# Shaping a minibinder for dynein light chain Tctex-type 1

The target is dynein light chain Tctex-type 1: MEEYHSGDEVAFSPDEASNAVKECIEGVIGGVDYNQNNVNQWTARIVEHSLTQLVKQGKPFKYIVNCAVMQKSGAGLHTANSCYWDTTTDGSCTVRWENRTMYCVVGVFAVAIAL

The starting binder is: SYDLGGVTVSPEMDFRDGLLTLRIFLVNKKGRTVNLVMSASVKDDPKDGGKDLRMMKREMLAIADVVIRQYAAILQ

Backbone model:
């Protein structure tokens, strides 16, 4: 009998983080086609909004969020799906998103804060 | 900027209002591009001598090296 309390309630949840990020991507670029003049702004907005939503979950983490946007080529660049890298810190997730004209990949790295 | 296997990598770091941001533009010789932004919230408390900022900058740059190499490989 040992009180092994689950860390699940305060542990990093890839599913919760992924859902929050997906909503942020949709909110910024969900209704638009790739535009070279706007992509830098969109990418920064996705990152900043994602950071804000992750912090609001109230978990004891600091976050590093990265976002990459690529225009789809007419050559059917299937290797864009291999942008996924499952680098293993104990608090990471990758969200891949696409529409007809572009790919968006967001990575989240969570660093536990000592409480 | 620098070259990584035929891919030009142009990083720019900025710290404003508690947000440490690294913006990275990658372009290959065919003109294909990746716009990469990485950010973290950082407490900049002068009383700790900027220790949090230096530590987070180091962590961010370590992760950035991995991410940049991965995207450069895709563009190669």
């Amino acid at each position: 009998m040992e009180e092994y309390h689950s860390g699940d309630e305060v542990a990093f949840s890839p599913d919760e983080a992924s859902n929050a990020v997906k909503e942020c991507i949709e909110g910024v670029i969900g209704g638009v086609d790739y535009n070279q003049n706007n992509v830098n702004q969109w990418t920064a907005r996705i990152v900043e909004h994602s950071l804000t939503q992750l912090v609001k979950q109230g978990k004891p983490f600091k976050y590093i969020v990265n976002c990459a946007v690529m225009q789809k080529s007419g050559a059917g660049l299937h290797t864009a799906n291999s942008c996924y890298w499952d680098t293993t810190t104990d608090g990471s997730c990758t969200v891949r998103w696409e529409n007809r004209t572009m790919y968006c990949v967001v990575g989240v790295f969570a660093v536990a804060i000592a409480l | 900027s620098y070259d990584l296997g035929g891919v030009t990598v142009s990083p720019e770091m900025d710290f404003r209002d508690g947000l440490l941001t690294l913006r990275i533009f990658l372009v290959n010789k065919k003109g294909r591009t990746v716009n990469l932004v990485m950010s973290a919230s950082v407490k900049d408390d002068p009383k700790d001598g900027g220790k949090d900022l230096r530590m987070m900058k180091r962590e961010m740059l370590a992760i950035a090296d991995v991410v940049i190499r991965q995207y450069a490989a895709i563009l190669q």

Every structure and outcome here is computed, with nothing measured at the bench.

## The binder's helix and neighboring strands

The first mutant, V67->H + Q70->V, ranks worse than the start, which remains the current lead. On the binder's helix, V67 only grazes target N66, whereas histidine hydrogen-bonds to it and meets target W85 and F109. Position 70 has no lasting contact either way. Burying a polar ring may cost more than its bond repays, though either swap could be responsible.

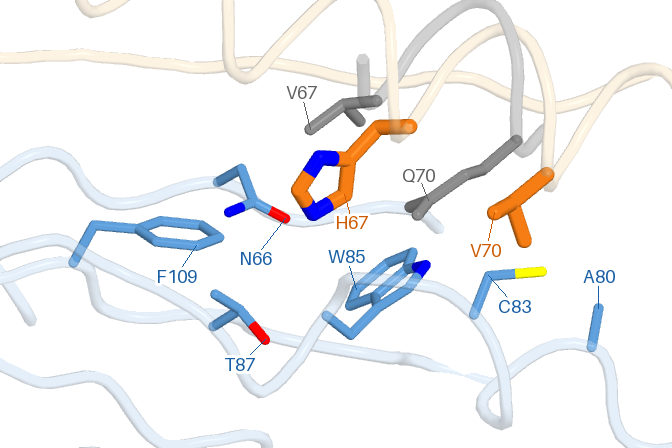
V67->H + Q70->V near target N66, W85 and F109, with old side chains gray, new ones orange and target residues blue. In every panel, a dashed line is a polar contact in that particular model; the text follows the consensus of the predictions, so the two can differ.

With L19->F + R32->K, predicted binding is about unchanged. Phenylalanine on binder strand 3 rests against target L51, and lysine on strand 4 hydrogen-bonds to target S73, both replacing faint contacts. Binder M60 also reaches target I64. These additions bring no net benefit, and neither swap is kept.

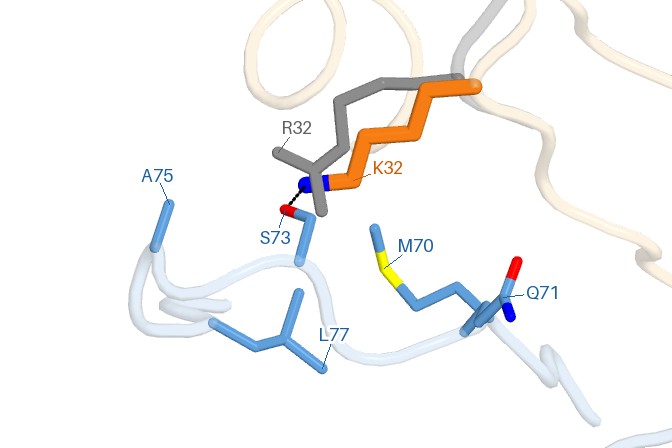
R32->K beside target M70, Q71 and S73.

Q70->M alone ranks about level with the current lead. The binder's glutamine has no stable partner, while methionine lies against target W85. That pairing is chemically reasonable, but it earns no advantage, so glutamine stays.

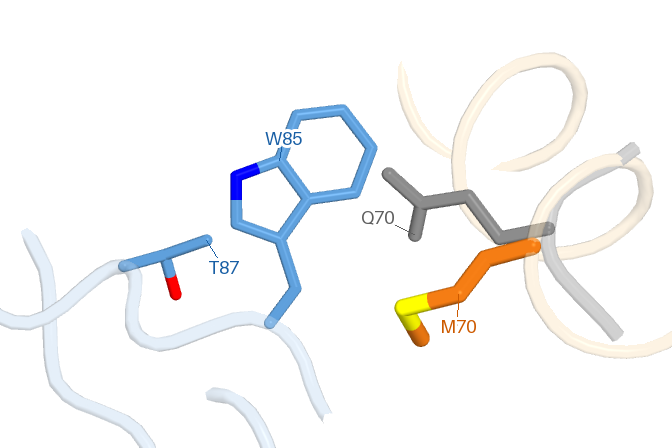
Q70->M near target W85 and T87.

## The paired strands

S39->N + A40->V is predicted to bind far worse. Both sit on binder strand 4, which pairs backbone to backbone with a target strand. Asparagine keeps the bond to target V65 and reaches V47, while valine adds target Y63 to alanine's contact with I64. Binder M38 and M56 both lose target I64. A polar amide may suit the greasy V47 poorly, but this pair cannot isolate the cause.

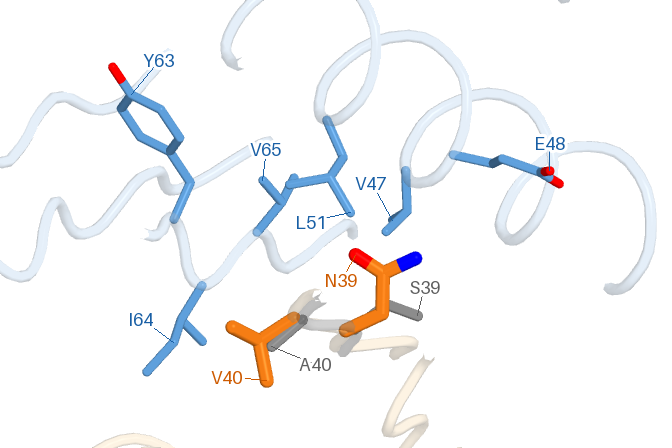
S39->N + A40->V among target V47, Y63, I64 and V65.

Next comes N35->D + L36->P, a far poorer predicted binder. In the current lead, binder N35 touches target V39 and shares a backbone hydrogen bond with V69, while binder L36 covers target A68. The mutant cannot be placed reliably, so its contacts are unknown. Proline lacks a backbone NH and fits strands poorly, making disrupted pairing a plausible cause.

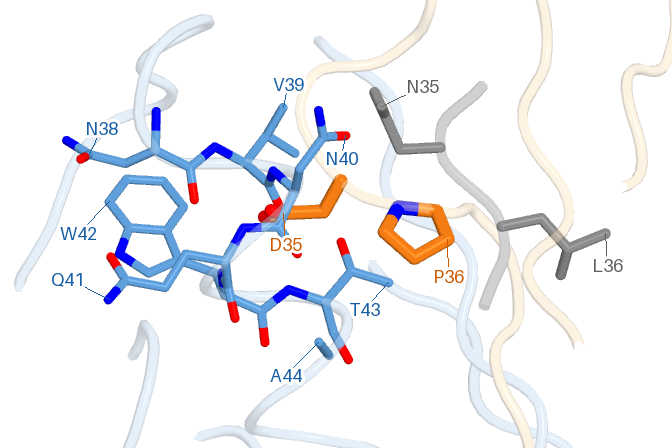
N35->D + L36->P laid onto the current lead's pose, near target V39, N40 and T43.

V37->Y + A40->V is predicted to boost binding and becomes the current lead. Tyrosine preserves valine's backbone bond to target C67 and its contacts with T43, A44 and V47 on the target helix, then extends to hydrogen-bond with E48. Binder V40 again meets target Y63 and I64, while binder M56 loses I64. Tyrosine's nonpolar ring and polar tip seem suited to this mixed surface, although neither swap is tested alone. Since V40 is tolerated here, suspicion for the earlier setback shifts toward binder N39.

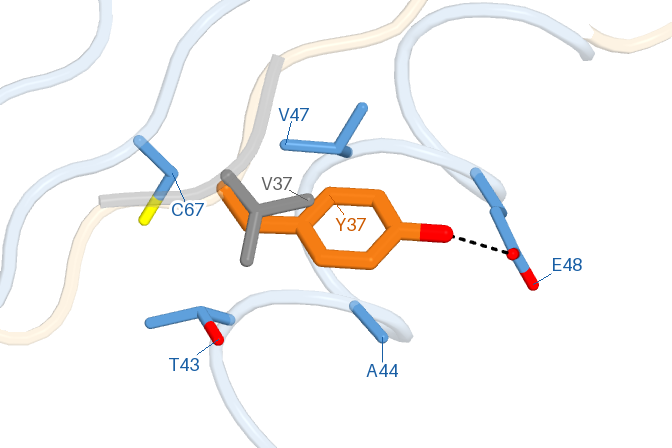
V37->Y with target T43, A44, V47, E48 and C67.

Built on that lead, S39->V + V66->Y ranks worse. Valine keeps serine's backbone bond and adds target V47 and L51, while binder M38 loses target I64. On the helix, tyrosine retains the contact with target Y84 and adds a hydrogen bond to its backbone. The added contacts do not explain the decline, though crowding beside the paired strands might.

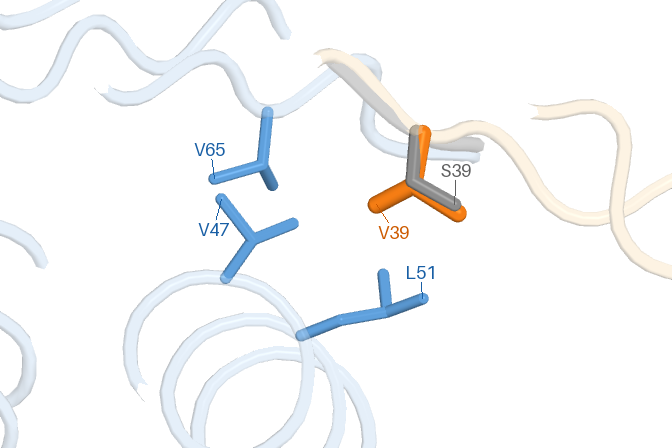
S39->V beside target V47, L51 and V65.

## Where strand and helix meet the target sheet

M38->V + Q70->F is predicted to diminish binding sharply. Binder M38 spans target I64 and N66, but the shorter valine reaches only N66. Phenylalanine trades glutamine's glancing contact with target C83 for A80 and S82. Lost reach at 38 may matter, though the new ring could contribute too.

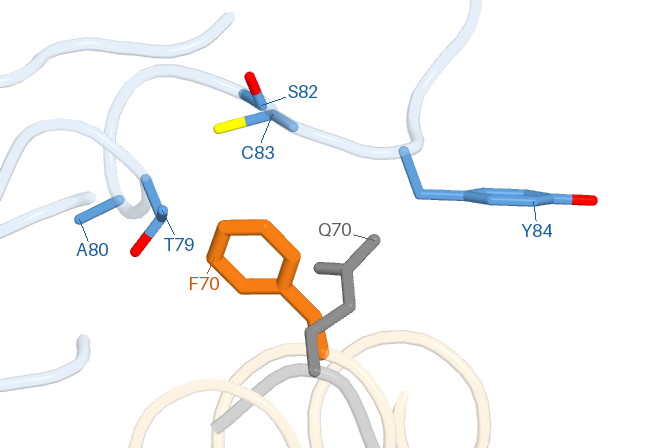
Q70->F near target A80, S82 and C83.

The mutant V34->Y + I63->Y ranks far worse. Binder V34 normally leans on target M70, and binder I63 nestles against target I64 and F109. After the swaps, Y34 has no settled partner and Y63 hydrogen-bonds to target N66 instead. The binder shifts, breaking its N35 backbone bond to target V69 and its I74 contact with target M70. One or both rings are probably too bulky.

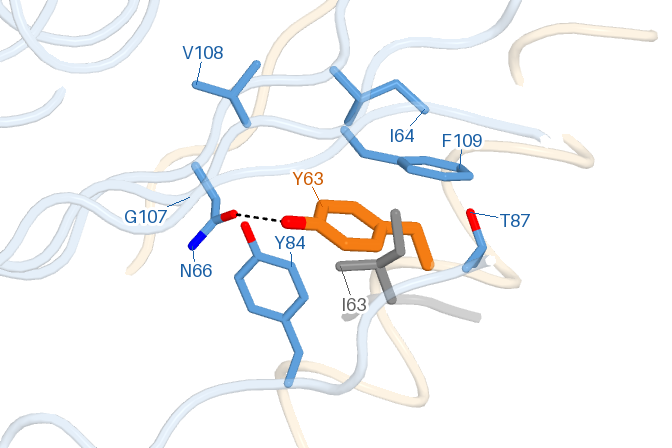
I63->Y among target I64, N66 and F109.

N35->F on its own makes a much poorer predicted binder. Phenylalanine retains the contact with target V39 and the backbone bond to V69, and adds Q36. Binder L36 also gains target N66. The contacts leave the drop unexplained, but a small polar side chain may suit this site better than a large hydrophobic one.

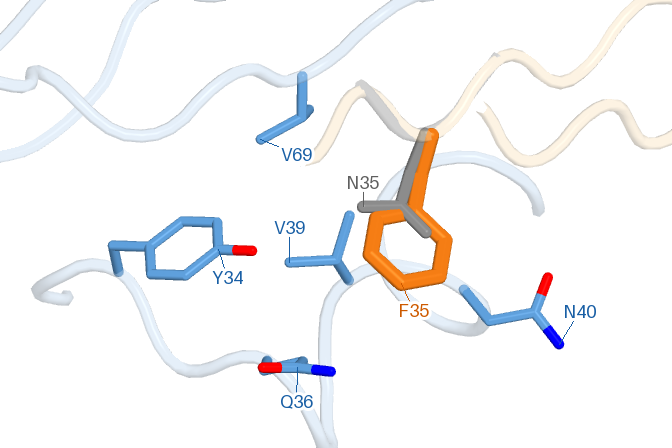
N35->F beside target Q36, V39 and V69.

Near the end of the binder's helix, I74->N is predicted to bind far worse. Isoleucine lies against target M70, whereas asparagine meets L77, and binder M38 loses target I64. Both target M70 and L77 are nonpolar, so an amide probably gives up water here without finding a replacement partner.

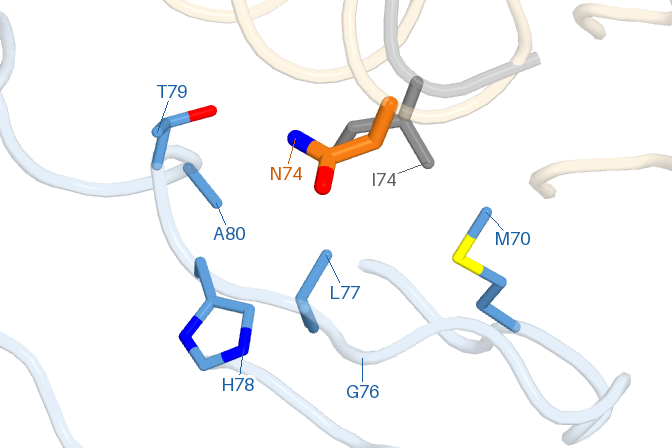
I74->N near target M70 and L77.

Back on strand 4, S39->L ranks worse. Leucine holds the backbone bond to target V65 and adds contacts with V47, E48 and L51. However, binder Y37 loses its hydrogen bond to target E48, and binder M38 loses target I64. This single swap suggests that bulk at 39 gains contacts at its neighbors' expense.

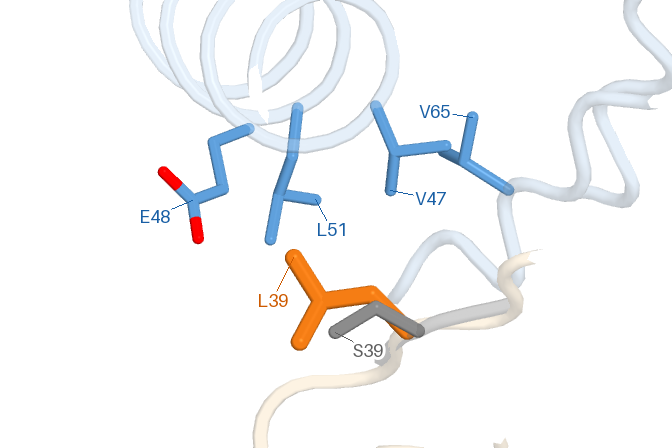
S39->L among target V47, E48, L51 and V65.

Predicted binding is far worse with I63->L + Y71->R. In the current lead, these helix residues cover nonpolar parts of the target sheet, with isoleucine on I64 and F109 and tyrosine on A68. No trustworthy arrangement emerges for the mutant. Altered branching at 63 or a charge at 71 could each spoil the fit.

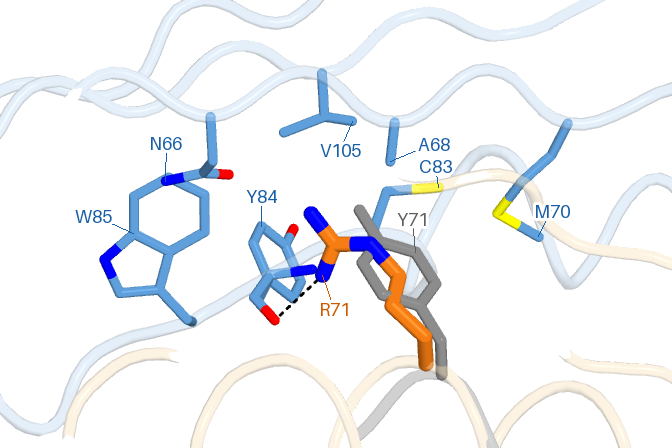
Y71->R with target N66, A68 and M70.

M38->Q + L75->F ranks far worse than the current lead. Glutamine preserves methionine's contacts with target I64 and N66 and adds a hydrogen bond to N66. Phenylalanine loses leucine's faint touch on target M70, which also exchanges binder I74 for Y71. Polarity beside target I64 or rearrangement at the helix end may be costly, but the pair cannot distinguish them.

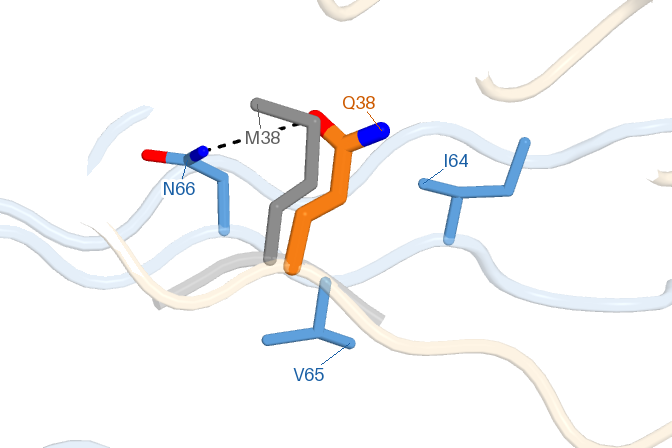
M38->Q beside target I64, V65 and N66.

Combining L19->N + I74->W is predicted to diminish binding greatly. Binder L19 rests against target E48 in the current lead, and asparagine gives that up. Tryptophan maintains the contact with target M70, while binder M56 gains target I64 and binder Y71 gains target M70. Lost cover on the target helix or excess bulk at 74 may outweigh those gains.

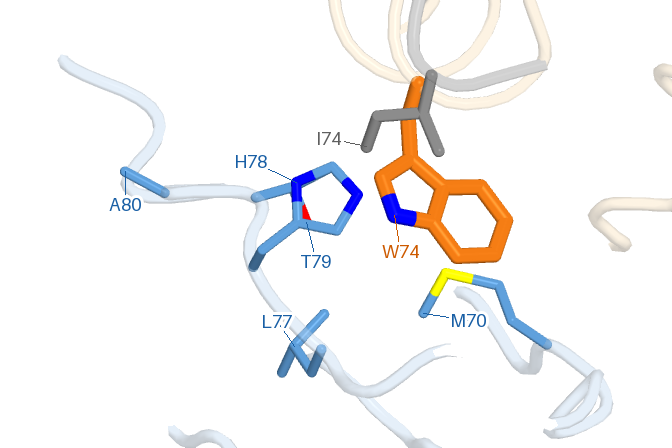
I74->W near target M70, L77 and A80.

## Beside the target helix and K62

S39->A is predicted to bind better, and this mutant becomes the current lead. Alanine keeps the backbone bond to target V65 and adds no contact, while binder M38 loses target I64, so contacts alone do not explain the gain. Removing a hydroxyl near target V47 and L51 may ease burial without the crowding of larger residues. The M38 loss also occurs in several poorer mutants, and now looks insufficient to explain them.

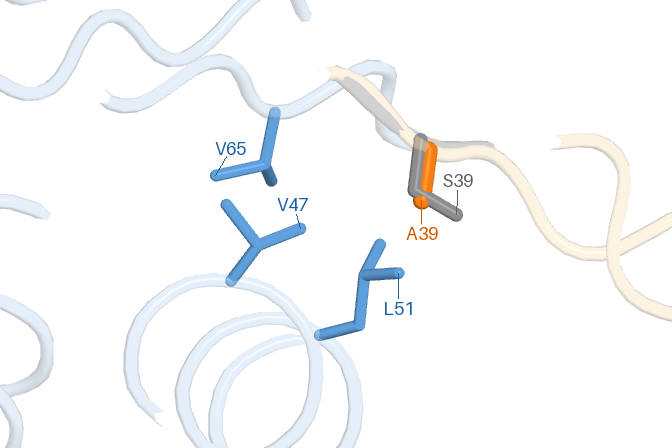
S39->A beside target V47, L51 and V65.

Y37->E + D52->E ranks about the same and is not carried forward. Binder E37 keeps tyrosine's packing and backbone bond but lacks its hydrogen bond to target E48. Binder E52 preserves the salt bridge to target K62. Elsewhere, binder R23 loses target N40, while binder S41 and M56 gain target K62 and I64, respectively. These changes may offset one another, and the E48 bond appears dispensable in this combination.

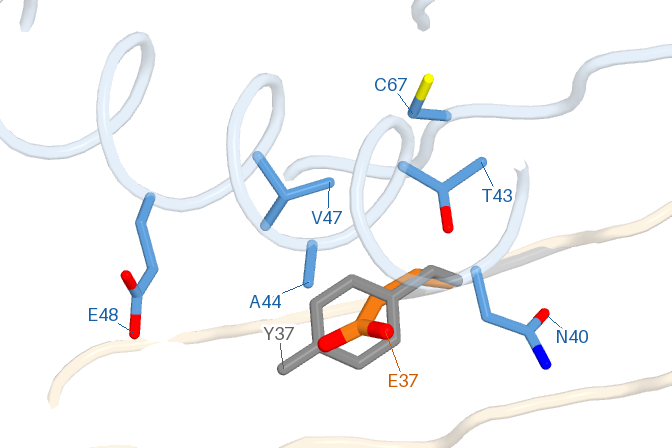
Y37->E with target T43, A44, V47 and E48.

A39->V + M56->D yields a far poorer predicted binder. Valine keeps the backbone bond and adds target V47. Aspartate replaces methionine's light contacts with target K62 and V111 with a salt bridge to K62, but binder D52 loses its own bridge. Binder L19 also loses target E48, and binder R32 its bond to target S73. Crowding at 39 and competition between nearby acids are both plausible causes.

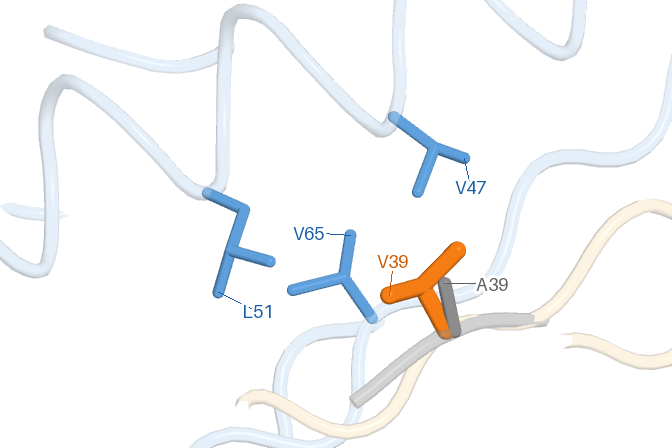
A39->V beside target V47, L51 and V65.

## The whole interface

The best design carries V37->Y + S39->A + A40->V and ranks far better than the start: SYDLGGVTVSPEMDFRDGLLTLRIFLVNKKGRTVNLYMAVSVKDDPKDGGKDLRMMKREMLAIADVVIRQYAAILQ

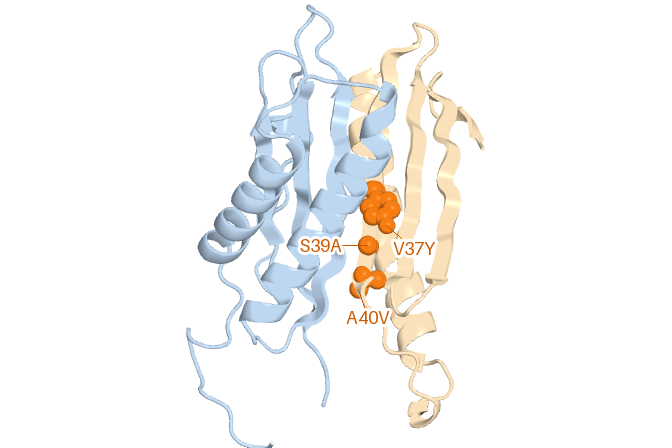
The final complex, with the target pale blue, the binder pale orange and the side chains of V37->Y + S39->A + A40->V as orange spheres.

In this confidently modelled interface, binder positions 35, 37 and 39 form backbone bonds to target V69, C67 and V65. Along that strand, the predictions favor asparagine over phenylalanine at 35 and a tiny nonpolar alanine at 39. They also favor tyrosine at 37, facing the target helix, together with valine at 40 against target I64. Binder V34, L36 and M38 cover target M70, A68 and N66.

The binder's helix supplies a second, largely hydrophobic surface, with I63 on target I64 and F109, V67 on target W85, Y71 on target A68 and M70, and I74 now on target L77. Around these contacts, binder D52 pairs with target K62, binder R23 bonds to target N40 and T43, and binder R32 bonds to target S73.

The predictions disfavor bulk at binder positions 35 and 39 and a polar amide at 74. With less certainty, because the swaps come in pairs, they also argue against proline in the pairing strand, large rings at 34 and 63, shorter or more polar residues at 38, and new charges at 56 or 71. Overall, they favor intact strand pairing and side chains that fit the available space over simply adding contacts.